# Editing a nanobody against the thiamine biosynthesis protein ThiS

The target, bacterial ThiS: MRLLLNGEERDVAGVVTIADLVTMLGLDARKVAVERNLEIAPRSSYADTALADGDRIEIVTFIGGG

The starting nanobody: QVQLVESGGGLVQPGGSLRLSCAASGFTLSSYNNGWFRQDPGKEREFVAALLRVGGLTAYADSVKGRFTISRDNAKNTLYLQMNNPKPEDTAVYYCARGNPYLFSDSASTWNYWGQGTQVTVSS

The site on ThiS combines strand residues A33, E35 and E58 to T61 with loop residues N6, G7, I40, F62, I63 and G65. The starting binder meets it with two loops. CDR2 lies against a patch of hydrophobic and acidic side chains, while CDR3 pairs its backbone with that of target T61 and I63. Numbering is sequential along each chain and follows no antibody scheme.

All structures and binding outcomes here are computed, and none has been measured. Each step edits the current lead, the best design up to that point.

## Step 1: L57I/T110Y

Which direction does predicted binding move with L57I/T110Y?

Upward, and both edits are carried forward. In CDR3, binder T110 only grazes target I63, whereas the broad ring of Y110 rests against it. In CDR2, binder L57 packs against target I40, while I57 just brushes target A33 and I40. Better cover for the hydrophobic target I63 is a plausible source of the gain, but the edits arrive together and neither can take the credit.

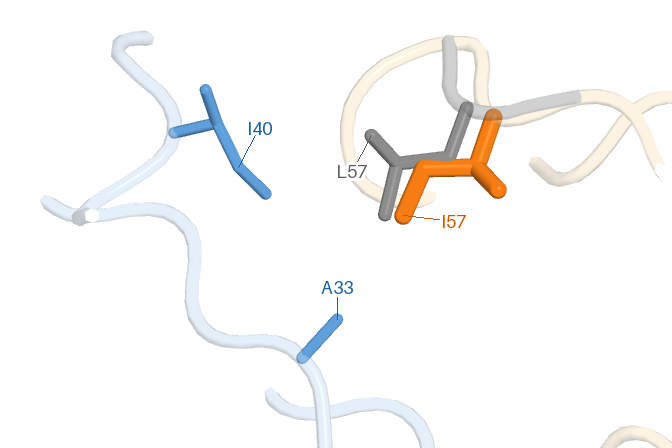
Binder edit L57I, with the old side chain in gray, the new one in orange, and target A33 and I40 in blue. Throughout, dashed lines are the polar contacts of just the one model drawn; only those that persist from model to model count as bonds in the text.

## Step 2: Y102G

Is Y102G predicted to be affinity-enhancing, affinity-reducing or affinity-neutral?

Strongly affinity-reducing in the prediction, so the current lead stands. Binder Y102, in CDR3, lies against target N6 and E58 and shares a backbone hydrogen bond with target T61. The glycine variant cannot be placed reliably on the target. Glycine removes the ring and frees the backbone, which probably costs both packing and the shape of the loop.

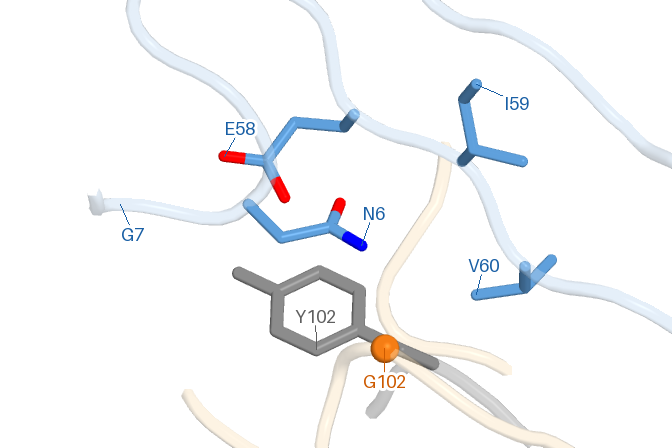
Binder edit Y102G beside target N6, G7, E58, I59 and V60.

## Step 3: R53K

Is the R53K variant a stronger predicted binder than the current lead?

Yes, it is computed to be stronger, and it becomes the current lead. At this CDR2 position, arginine and lysine both form a salt bridge with target E58, and both sit near the like charge of target R56. Lysine's smaller charged group may suit that mixed environment, but the contacts are alike and do not explain the gain.

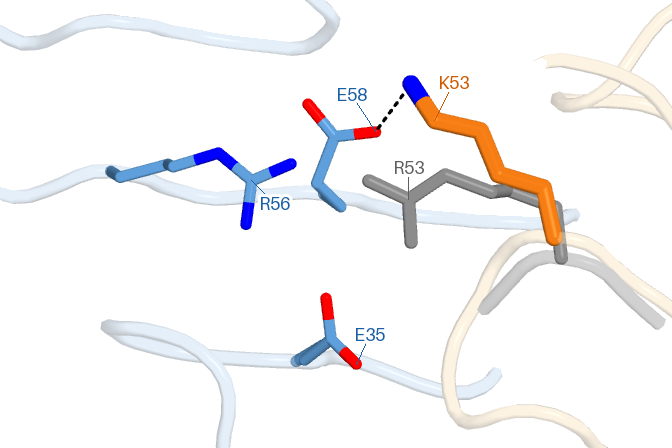
Binder edit R53K with target E35, R56 and E58.

## Step 4: Y102D/S105Q

Is the Y102D/S105Q variant expected to bind the target worse?

Yes, it is expected to bind far worse, and both edits are dropped. In the current lead's CDR3, Y102 packs against and hydrogen-bonds to target N6 and E58 and pairs with the backbone of target T61, while binder S105 touches target I63. The variant has no dependable modelled position. Aspartate removes the ring and would put a negative charge near target E58, a likely penalty, though the glutamine may also contribute.

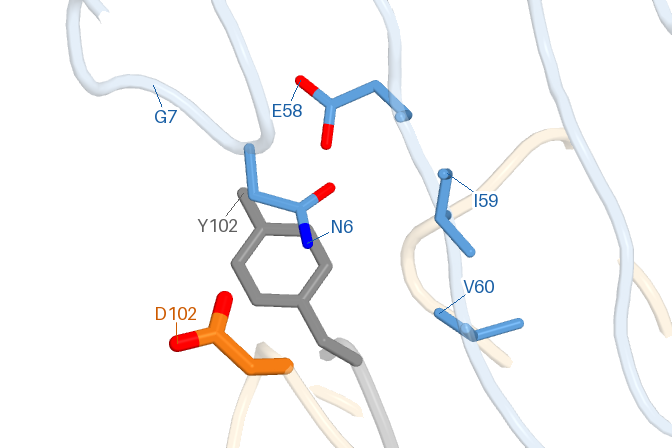
Binder edit Y102D near target N6, G7 and E58 to V60.

## Step 5: G55Y

True or false: would the G55Y variant outperform the current lead in predicted binding?

False, it is predicted to underperform by a wide margin, so glycine stays. Binder G55, in CDR2, hydrogen-bonds through its backbone to target E35. Tyrosine keeps that bond and adds packing against target E35 and I40, but binder Y102 loses its hydrogen bond to target E58. Making room for the ring may shift the binder enough to outweigh the new contacts.

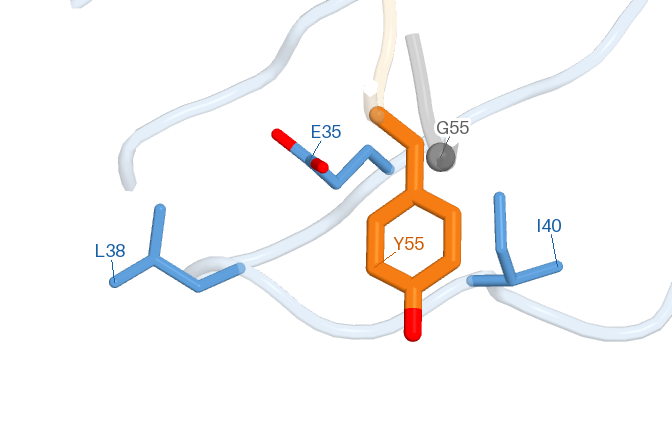
Binder edit G55Y with target E35, L38 and I40.

## Step 6: L103I

Which way does L103I move the computed binding?

Upward, and the edit joins the current lead. Both side chains at this CDR3 position lie against target I63, and elsewhere binder Y102 gives up its hydrogen bond to the backbone of target N6. These contacts do not account for the improvement. Isoleucine branches close to the backbone and favors extended conformations, so it might steady the stretch that pairs with the target.

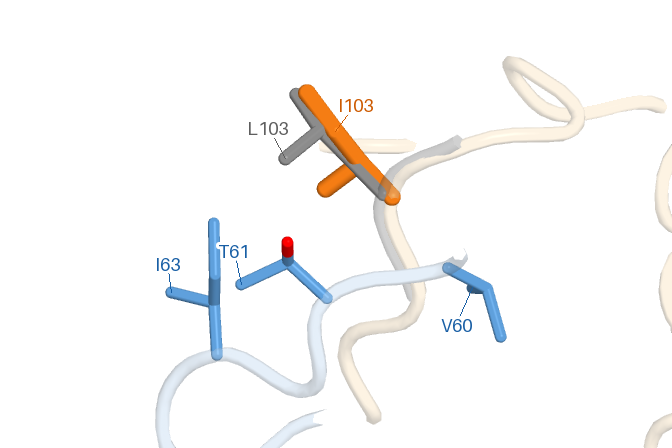
Binder edit L103I alongside target V60, T61 and I63.

## Step 7: G55Y

With binder I103 in place, does G55Y enhance predicted affinity, reduce it or leave it unchanged?

It greatly reduces predicted affinity and is again set aside. Binder Y55 leans on target I40, but this time the backbone hydrogen bond to target E35 disappears. Binder L52 and I57 also lose their packing against target V60 and I40 respectively, and binder Y102 loses its hydrogen bond to target E58. Both attempts suggest that a bulky residue here disturbs how the rest of the binder sits.

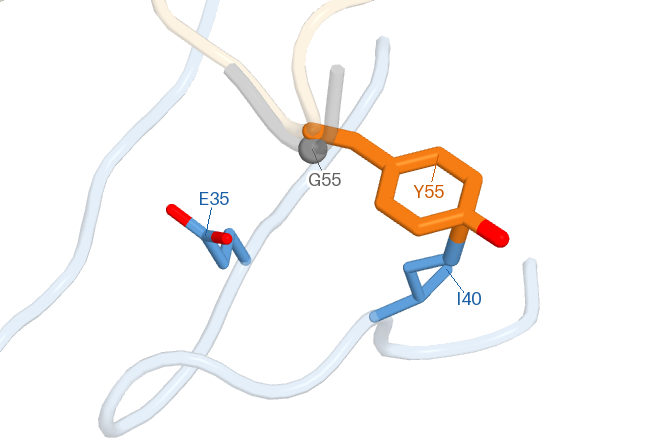
Binder edit G55Y next to target E35 and I40.

## Step 8: I103E

Is the I103E variant modelled as a stronger binder than the current lead?

No, it is modelled as about equivalent, and isoleucine is retained. Like isoleucine, glutamate at this CDR3 position rests against target I63. Its hydrocarbon stem may supply the contact while its charged tip stays in water, which would explain why so large a chemical change is tolerated.

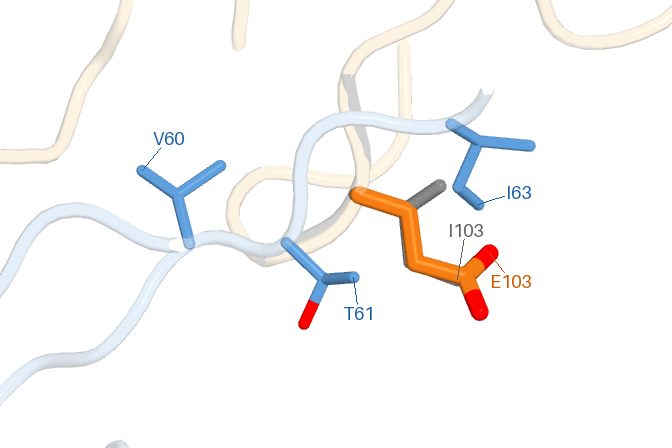
Binder edit I103E with target V60, T61 and I63.

## Step 9: L52N

Is the L52N variant predicted to bind ThiS worse?

Yes, the prediction is much worse, so leucine remains. Binder L52, in CDR2, nestles against target V60 and F62, whereas the asparagine variant yields no trustworthy arrangement of the complex. Asparagine is similar in size but polar, and those hydrophobic side chains offer its amide no hydrogen bonds. Lost hydrophobic packing is the likely cause.

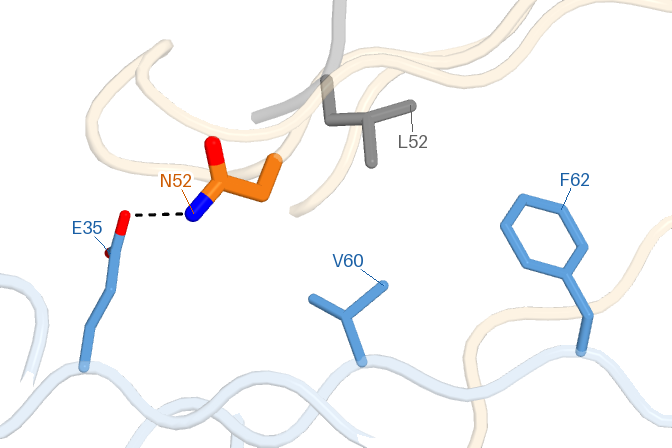
Binder edit L52N near target E35, V60 and F62.

## Step 10: V54I/S105E

True or false: would V54I/S105E beat the current lead in modelled binding?

False, it falls far short in the model, and neither edit is kept. In CDR2, binder V54 contacts target E58 and V60, and isoleucine adds target I59. In CDR3, binder E105 still touches target I63 but lacks serine's hydrogen bond to that residue's backbone. Binder I57 also loses its packing against target I40. The missing bond, crowding in CDR2 or both could be responsible.

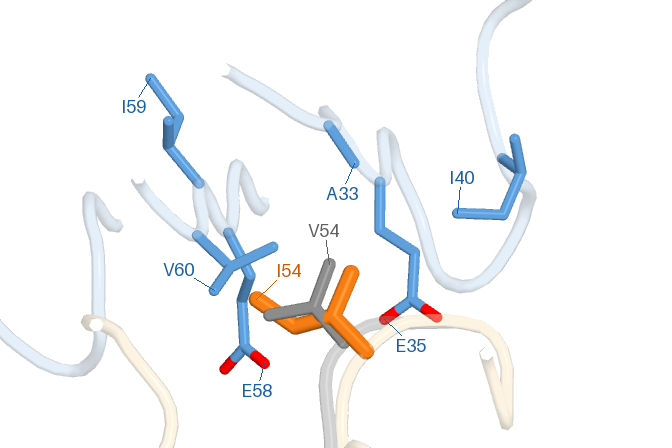
Binder edit V54I among target A33, E35, I40 and E58 to V60.

## Step 11: V54Y

In which direction does V54Y take predicted binding?

Steeply downward, leaving the current lead unchanged. Binder V54 fits against target E58 and V60, but with tyrosine the binder's placement is too uncertain to read contacts from. The large ring probably cannot fit where the compact valine meets the target strand.

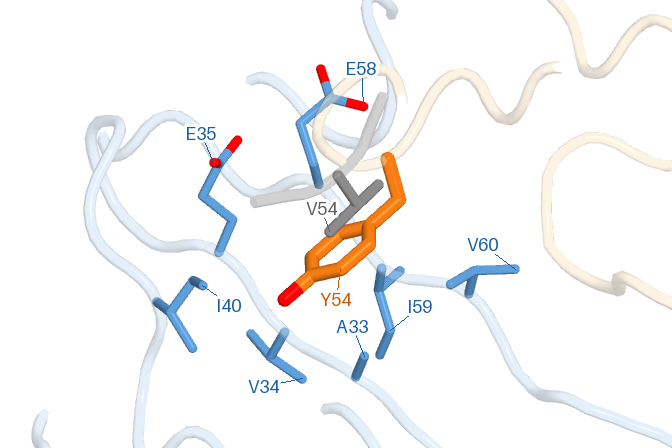
Binder edit V54Y with target A33 to E35, I40 and E58 to V60.

## Step 12: Y102S/Y110F

Does the prediction class Y102S/Y110F as affinity-enhancing, affinity-reducing or affinity-neutral?

It is predicted to be affinity-reducing, so both CDR3 tyrosines stay. Binder S102 keeps the backbone hydrogen bond with target T61 but loses the packing against target N6 and E58 and the hydrogen bond to the latter. Binder F110 covers target I63 as tyrosine does, and binder V54 gains contact with target A33. The losses point toward Y102S as the cause, although this step does not isolate it.

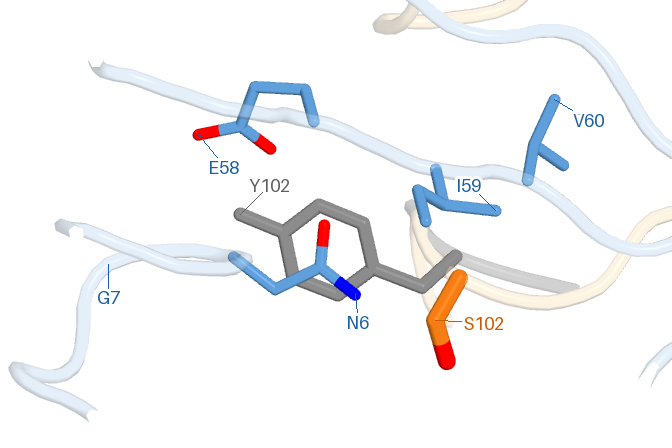
Binder edit Y102S beside target N6, G7 and E58 to V60.

## Step 13: S105I

Is the S105I variant expected to be a stronger binder than the current lead?

No, it is expected to be much weaker and is discarded. Binder S105, in CDR3, sits against target I63 and hydrogen-bonds to its backbone. No reliable complex emerges with isoleucine. Although the neighboring target side chain is hydrophobic, the position seems to benefit from serine's hydrogen bond, and a branched side chain with no hydroxyl may fit poorly beside the target backbone.

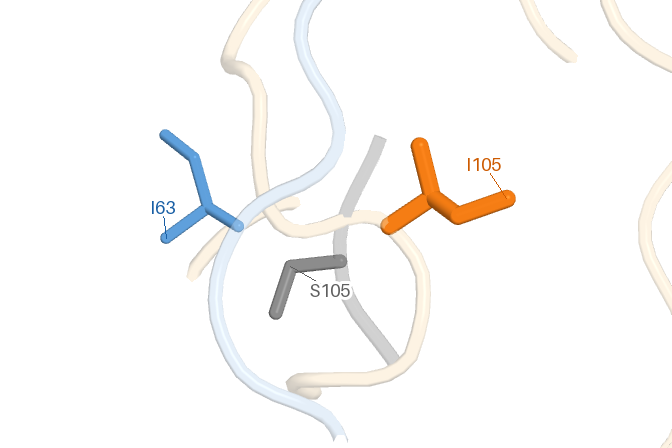
Binder edit S105I near target I63, with the variant laid onto the earlier design's pose.

## Step 14: F104L

Is the F104L variant going to bind worse in the prediction?

Yes, its predicted binding is far worse, and phenylalanine is kept. Binder F104, in CDR3, makes backbone hydrogen bonds with target T61 and I63 and packs against target F62. With leucine, the model cannot settle where the binder sits. Leucine has the same backbone groups, so the result suggests that the flat aromatic ring helps hold this segment in position for pairing.

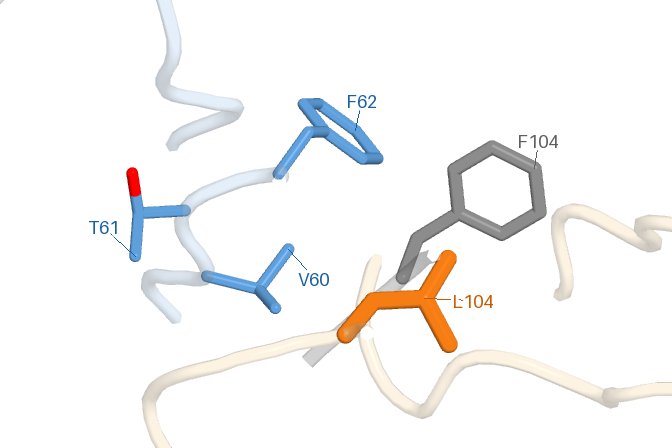
Binder edit F104L with target V60, T61 and F62.

## Step 15: L52Y

True or false: would the L52Y variant surpass the current lead in computed binding?

False, its computed binding trails far behind, and the edit is dropped. Binder L52 packs against target V60 and F62, while the tyrosine variant has no well-defined placement. Tyrosine is probably too long and rigid for this part of CDR2. Together with L52N, this suggests that both size and hydrophobic character matter here.

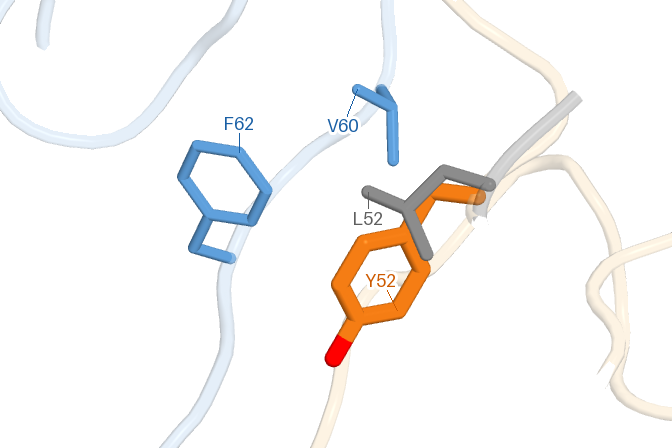
Binder edit L52Y near target V60 and F62, with the variant overlaid on the earlier design's pose.

## Step 16: S105W/D106L

Where does predicted binding go with S105W/D106L?

Downward, so neither CDR3 edit is adopted. Binder W105 contacts target I63 but loses serine's hydrogen bond to its backbone. Binder D106 only skims target I63 and G65, whereas L106 forms a backbone hydrogen bond with target I63 and rests against target G64. Meanwhile, binder Y110 loses its packing against target I63. The new contacts apparently fail to repay the losses, though the effects of the two edits cannot be separated.

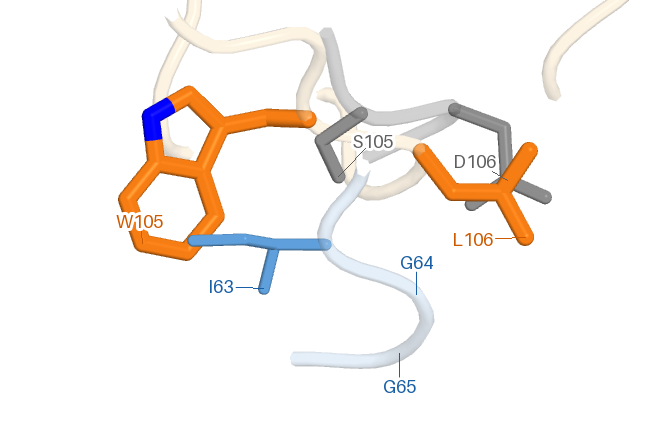
Binder edits S105W/D106L with target I63, G64 and G65.

## Which design comes out best?

The best design is the current lead from step 6, carrying R53K/L57I/L103I/T110Y. It is predicted to bind far better than the starting nanobody, and its interface is modelled with confidence.

Its sequence: QVQLVESGGGLVQPGGSLRLSCAASGFTLSSYNNGWFRQDPGKEREFVAALLKVGGITAYADSVKGRFTISRDNAKNTLYLQMNNPKPEDTAVYYCARGNPYIFSDSASYWNYWGQGTQVTVSS

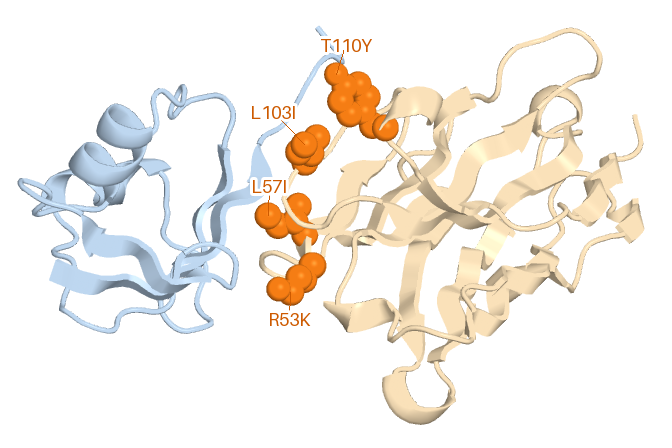
The whole final complex, with the target in pale blue, the binder in pale orange and the side chains of R53K/L57I/L103I/T110Y as orange spheres.

## What does ThiS want from a binder?

In CDR3, the predictions favor a backbone paired with target T61 and I63, supported by aromatic side chains: binder Y102 against target N6 and E58, and binder F104 against target F62. They also favor serine at binder position 105, hydrogen-bonded to the backbone of target I63. Binder Y110 covers that same target residue, though its benefit appears only together with L57I, beside target I40. Binder position 103 is more forgiving, with isoleucine preferred to leucine and glutamate about as good as isoleucine.

In CDR2, the predictions favor modestly sized hydrophobic residues, with binder L52 against target V60 and F62 and binder V54 against target E58 and V60. Lysine is preferred to arginine at binder position 53 for the salt bridge to target E58, and binder G55 supplies a backbone hydrogen bond to target E35.

On the binder, the predictions argue against tyrosine at 52, 54 or 55, a polar amide at 52, losing the ring at 102 or 104, and giving up the serine at 105. Added contacts deserve caution when they come at the expense of existing ones.